The target was a YtkA-like domain-containing protein from Jeotgalicoccus, possibly a single domain of it.

Target sequence: MKRFLTLFMTTIIAVTLAACGNSDADNQDHSMHENTDEVHPLEVELTVPSEITAGEAVEFKAHVFMDGEPLEADSMMFEVKKGDESIAMVDGEYQDNGDYTIDYTFEEAGTYEVIAHTDAMHQHTMPIEEVTVK

Starting antibody Fv, with heavy (HC) and light (LC) chains each numbered sequentially: VH: EVQLQQSGPELVKPGASVKISCKASGYDFDKKSSNWVKQSHGKNLEWIGLIRPKNGYIRYNQKFKGKATLTVDKSSRTAYMELLSLTSEDSAVYYCARNYEKQSSVMVWGAGTTVTVSS VL: DIQMTQTTSSLSASLGDRVTISCRASQDIYNRVHWYQQKPDGTVNLLIFYTSFLSSGVPSRFSGSGSGTDYSLTISNLEQEDIATYFCQQRFGRARTFGGGTKLEIK

The two are predicted to dock like this:
Amino acid sequence: MKRFLTLFMTTIIAVTLAACGNSDADNQDHSMHENTDEVHPLEVELTVPSEITAGEAVEFKAHVFMDGEPLEADSMMFEVKKGDESIAMVDGEYQDNGDYTIDYTFEEAGTYEVIAHTDAMHQHTMPIEEVTVK
Amino acid sequence: EVQLQQSGPELVKPGASVKISCKASGYDFDKKSSNWVKQSHGKNLEWIGLIRPKNGYIRYNQKFKGKATLTVDKSSRTAYMELLSLTSEDSAVYYCARNYEKQSSVMVWGAGTTVTVSS
Amino acid sequence: DIQMTQTTSSLSASLGDRVTISCRASQDIYNRVHWYQQKPDGTVNLLIFYTSFLSSGVPSRFSGSGSGTDYSLTISNLEQEDIATYFCQQRFGRARTFGGGTKLEIK
């Protein structure tokens, strides 16, 4: 009686940290200063309204998560730019479940960028959304 | 006008607790966090923490966990800080401060509450 | 916690002078620095937020600059009402820490 069992072994490890580079755990049992088992990207989903009228208050929202789990950032700041000029920097207000918001009023019509500057777990992530104000 | 009105001076004995208040007027209390700051000896400023009235979210400076307790009463538009197990090291001026959305990038501070711990 | 150092604890200057108050962070803080003025009566005002933005109602003789670990507040054309203690605060870390303050006196 002969039975051949072919064992197929697949190992997929792809974790990239933009701030620290790609490094394996250096023996987590002995290190206490930078406690990460596996480096996961800090992710931020920036939501801004698609239609904005000057003089109307609108909500910016940033959802902060890592490996599918929402988390509270160390700092969150919304920046509004017109061209290369930064015209506002406003602290995001923590809601819950990784969500940060502000209400913002554009004074003038134009094209702007909204940037959510997020710092957590030694990473800096800053998604950008372009908005048009009428 | 946007104002933060803090409760008056407190003279307390070691080992007691004290609760001080910060009432907001002329602005939407729920949307912005209330921050608390300690000033020792008329000089050193230390951030104690913040509380967001809308959802009760709190972040403490680790140094003040167990010393300070932050609460809000939304119906009276008032933030509170309670200091526990007072010692002479707790003698300070305590400020509340808030950002205001309509005046983005403006932080308003209360006038401060003096707490004196004396034997 | 991120340490904020104001090495000059007090400063004496004349009316009309230009003064610069320095603040150094123990690590990069990516321009997340606020500057506060505390008047002798205890009143605290935000002057500058996020390194260089002037708070509403603050005179243009106040300005801020810096990057990385090194930040400064500049007061041009010094006036009597500028007698105060000036504090920097970093807002990058989880705990918001202040510098030790610089007391400005006018001769």

Nothing here was measured: every structure and every effect on binding is a computed prediction.

The first variant, HC S33G with HC R52I, came out behind the starting design in the prediction. S33 had hydrogen-bonded to target E93, while R52 had formed a salt bridge with E93 and hydrogen bonds to Y94 and Q95. Glycine and isoleucine lack polar side chains and only brushed or rested against E93, which probably left its carboxylate short of partners.

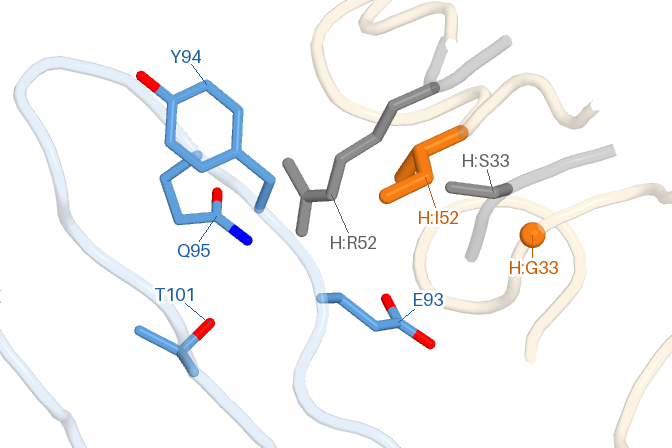
HC S33G and R52I near target E93, Y94 and Q95, with old side chains in gray, new ones in orange and target residues in blue. Throughout, dashed lines are the polar contacts of just the one model drawn; some don't hold up in repeat predictions, and the text doesn't count them.

With HC E101M and LC Y50R, predicted affinity fell sharply. E101 had made no lasting contact, whereas Y50 had lain against target M77 and M89 and hydrogen-bonded to D91. Losing a ring beside the methionines may have mattered, but the variant had no reliable pose to show it.

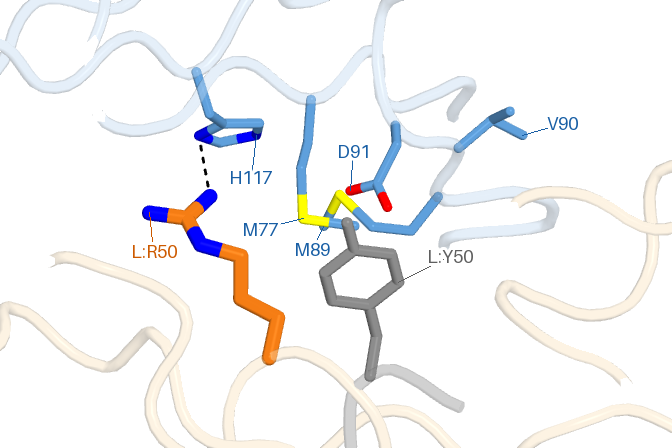
LC Y50R with target M77, M89 and D91.

HC K54S with HC Y57L was predicted to be very damaging. K54 had only grazed target Q95, but Y57 had hydrogen-bonded to E72 and packed against E72 and Y94. Leucine cannot make that bond, a possible cause, although the variant could not be placed with confidence.

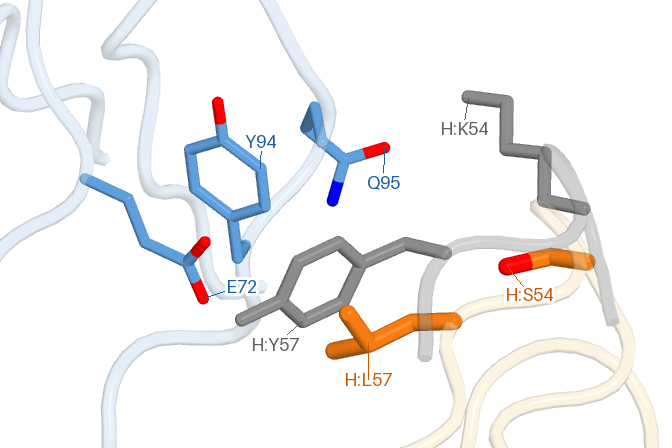
HC K54S and Y57L with target E72, Y94 and Q95.

The modelled interaction also got much weaker with HC N55K and LC F92W. N55 had hydrogen-bonded to the backbone of target Q95, and F92 had packed on D119 while its own backbone bonded to S75. Both replacements were larger, but with no dependable pose, crowding remained a guess.

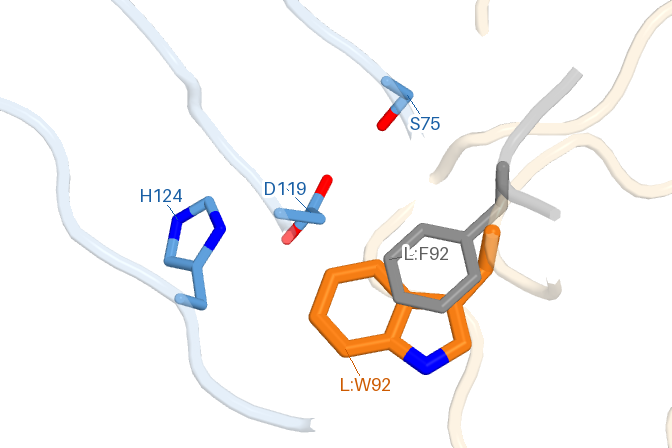
LC F92W with target S75, D119 and H124.

HC N55L plus LC Y50M came out far behind in the prediction, with the pose uncertain. The pair removed the amide that had bonded to target Q95 and the phenol that had met M77, M89 and D91. Either loss could have been responsible.

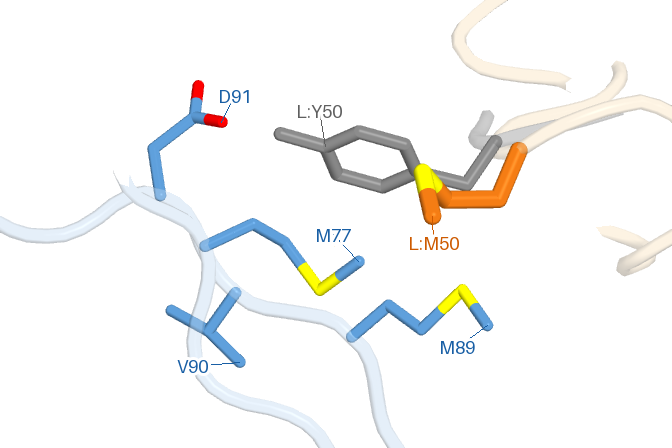
LC Y50M, laid onto the earlier design's pose, with target M77, M89 and D91.

Predicted affinity decreased greatly for LC R32H with LC F92Y. Both old residues had met target D119, R32 through a salt bridge and F92 through packing. Histidine is shorter than arginine and mostly neutral, and tyrosine adds a hydroxyl, but no trustworthy pose showed which mattered.

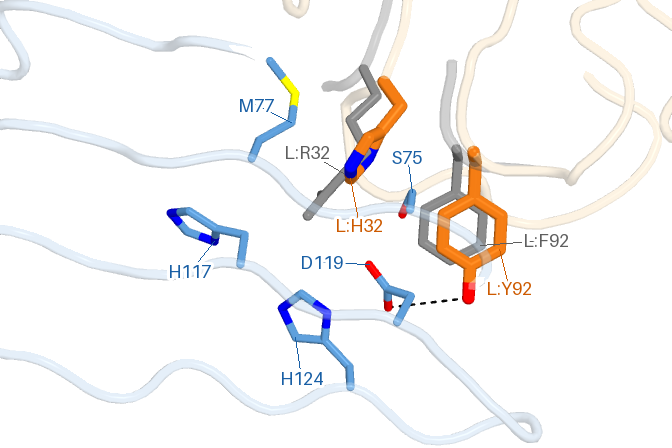
LC R32H and F92Y with target S75, D119 and H124.

Combining HC R52D and HC Y57W made the modelled interaction weaker. Tryptophan kept the packing on target E72 and Y94 but lost the hydrogen bond to E72. Aspartate gave up arginine's bonds to E93, Y94 and Q95 and hardly reached Y94. Its negative charge probably suited this acidic patch poorly.

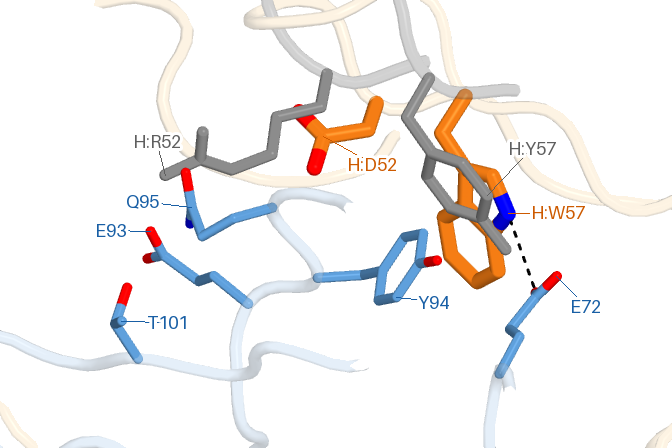
HC R52D and Y57W with target E72, E93, Y94 and Q95.

LC R32P with LC R96N was predicted to be severely damaging. The arginines had supplied a salt bridge to target D119 and a hydrogen bond to the D74 backbone. Proline may also have strained CDR-L1, though no credible pose emerged.

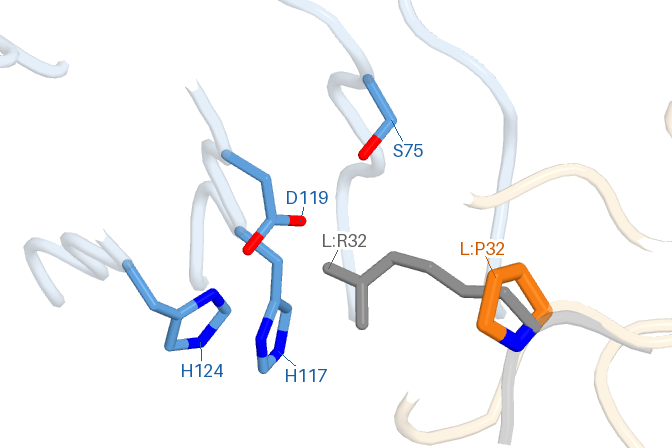
LC R32P, laid onto the earlier design's pose, with target S75, H117 and D119.

Predicted affinity fell with LC G93A alone. Like glycine, alanine scarcely touched target D74. LC R94 gained packing on E72, but hydrogen bonds from LC F92 to target S75 and from HC R59 to target A73 disappeared. CDR-L3 may have depended on glycine's backbone freedom.

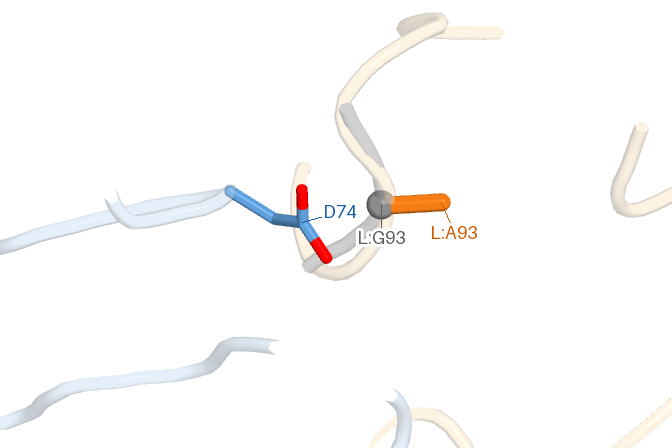
LC G93A beside target D74, with the old binder laid onto the new pose.

HC Y57R with HC K102A came out ahead in the prediction and replaced the start as the working design. Residue 57 left target E72 and Y94 for a salt bridge with D96, and A102 packed on V90, where lysine had made no stable contact. Either gain may have offset the loss of HC K32's packing on target E93 and LC R94's salt bridge to target E72.

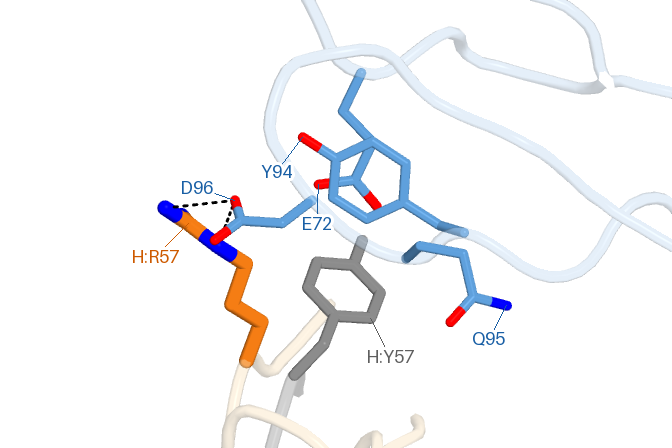
HC Y57R with target E72, Y94 and D96.

LC R32E with LC F92N was predicted to be tolerated, with no real gain, and was not kept. E32 traded the salt bridge to target D119 for a hydrogen bond to S75, leaving like charges close together. N92 retained the old contacts and added a hydrogen bond to D119, perhaps compensating. LC Y30 gained packing on target H124, while LC R96 lost its bond to D74.

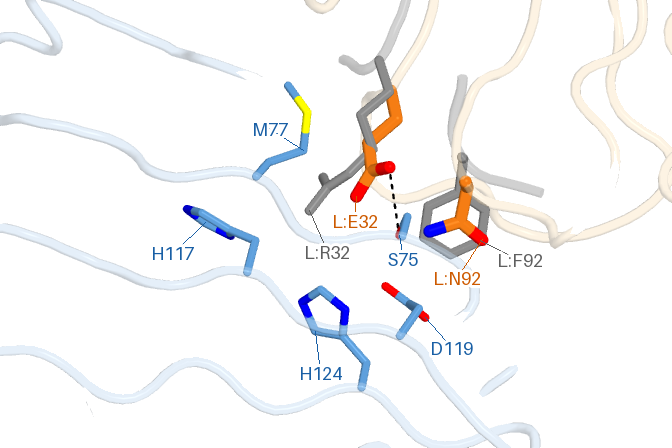
LC R32E and F92N with target S75, D119 and H124.

HC R52N alone left predicted affinity about level, so the working design stood. By this stage R52 made only glancing contact with target E93 and Y94, so there was apparently little to lose. Asparagine hydrogen-bonded to the Y94 backbone, and HC N55 gained a bond to target Q95.

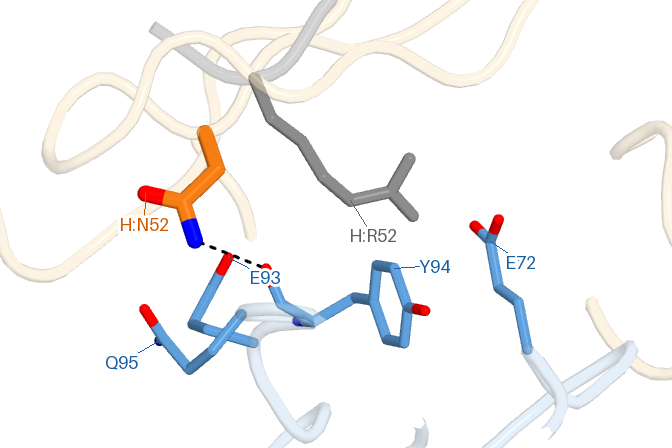
HC R52N with target E93, Y94 and Q95.

For HC S33R with HC Q103H, predicted affinity fell steeply and the pose became unreliable. S33 had hydrogen-bonded to target E93, and Q103 had packed on Y104 and T105 and bonded to the T105 backbone. Arginine complements glutamate in charge but may not have fitted in serine's place.

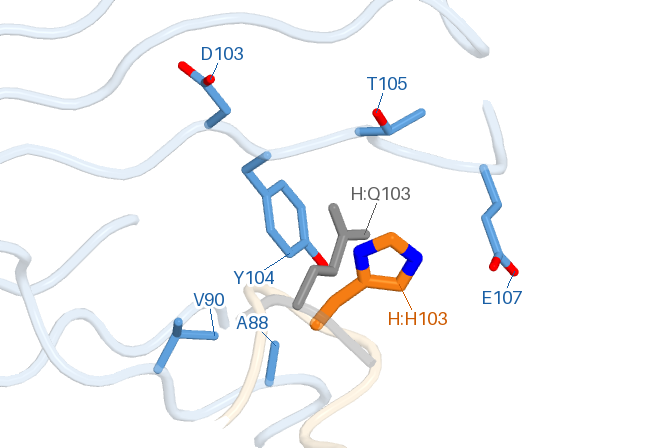
HC Q103H with target D103, Y104 and T105.

LC F53M with LC R91E left the modelled interaction far weaker, without a convincing pose. F53 had covered the target strand from S86 to M89, and R91 had formed a salt bridge with target D91. Reversing that charge was a plausible cause, though the lost ring may have contributed.

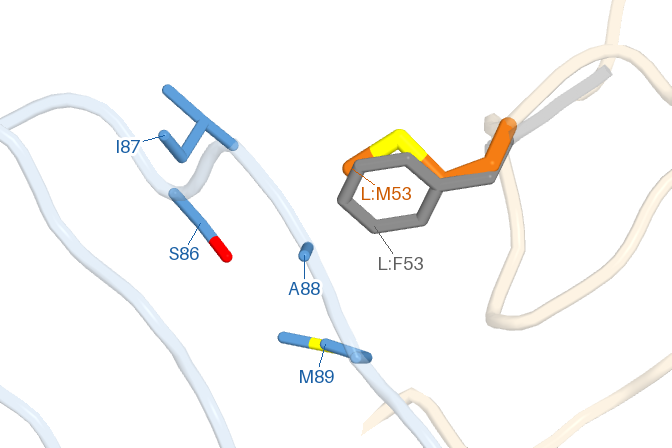
LC F53M, laid onto the earlier design's pose, with target S86, I87, A88 and M89.

Predicted affinity rose when HC R52N was paired with HC R57H, and both entered the working design. N52 again bonded to the backbone of target Y94. H57 gave up the D96 salt bridge but hydrogen-bonded to E72 and packed on E72 and Y94, as tyrosine once had. Since R52N alone had changed little, the gain probably came from histidine or from the pairing.

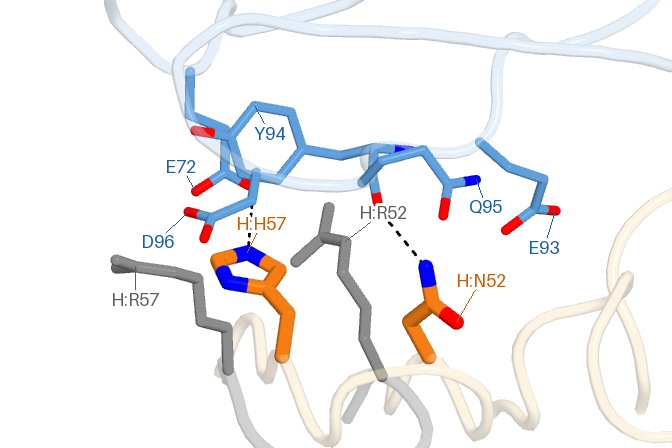
HC R52N and R57H with target E72, Y94 and D96.

LC R32S was predicted to be advantageous and was carried forward. A hydrogen bond replaced the salt bridge to target D119. On the HC, K54 gained a bond to target Q95, and N99 and Y100 gained packing on D91 and M89, while R59 lost its salt bridge to E72 and Q103 its contacts with Y104 and T105. The small side chain may have let the Fv settle differently.

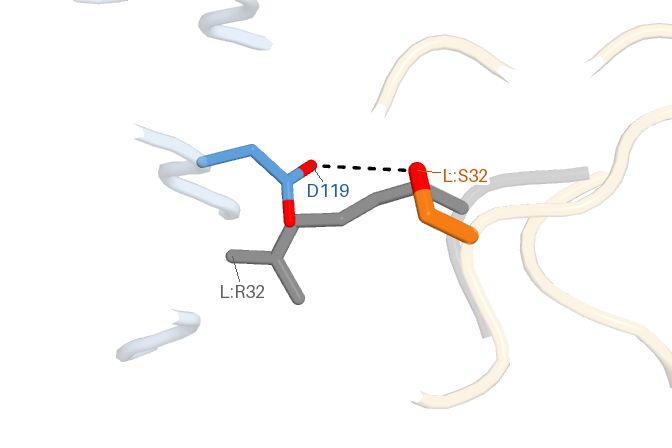
LC R32S beside target D119, with the old binder laid onto the new pose.

HC K54R with HC Y100T made little difference to predicted affinity and was not retained. R54 lost the hydrogen bond to target Q95. Threonine gave up tyrosine's packing on M89 but hydrogen-bonded to D91 and to the M89 and D91 backbone. Neighbouring contacts also shifted, and gains and losses seemed to cancel.

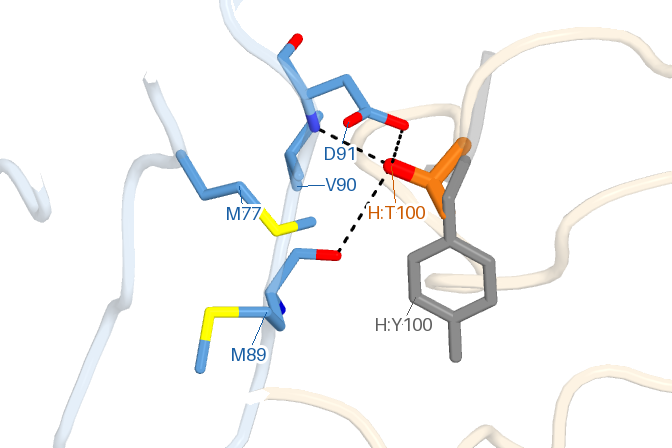
HC Y100T with target M89, V90 and D91.

The best design overall carried HC R52N, Y57H and K102A and LC R32S. It came out far ahead of the start in the prediction, with a confidently modelled interface.

Final sequence: VH: EVQLQQSGPELVKPGASVKISCKASGYDFDKKSSNWVKQSHGKNLEWIGLINPKNGHIRYNQKFKGKATLTVDKSSRTAYMELLSLTSEDSAVYYCARNYEAQSSVMVWGAGTTVTVSS VL: DIQMTQTTSSLSASLGDRVTISCRASQDIYNSVHWYQQKPDGTVNLLIFYTSFLSSGVPSRFSGSGSGTDYSLTISNLEQEDIATYFCQQRFGRARTFGGGTKLEIK

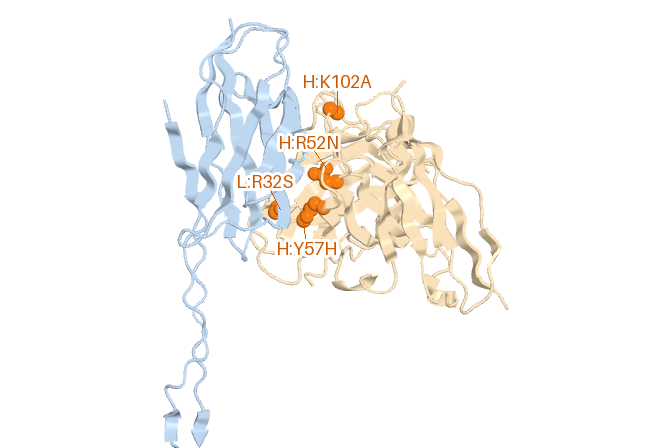
The whole final complex, with the target in pale blue, the binder in pale orange and side chains differing from the start as orange spheres.

Overall, the predictions favored hydrogen-bond partners along the target strand from D91 to Q95. HC S33 and N99 met E93, HC N52 and N55 met the strand's backbone, HC K54 met Q95, and the HC Y100 backbone paired with D91. At HC 57, a ring able both to bond to target E72 and to pack on Y94 fitted well. The best design also kept positive charges at HC K31, LC R91 and LC R94, facing target D103, D91 and D74. Its aromatic packing came from HC Y100 and LC F49 on target M89, LC Y50 on H117 and H124, LC F92 around D119, and LC Y30 on L7 and M9.

An acidic target did not call for arginine everywhere: the predictions preferred serine at LC 32 opposite target D119, and accepted asparagine at HC 52. They argued against replacing LC G93 with alanine. They also disfavored variants that replaced HC S33, HC N55 or LC Y50, or put an acid at HC 52 or LC 91, although those substitutions were only ever tried alongside another.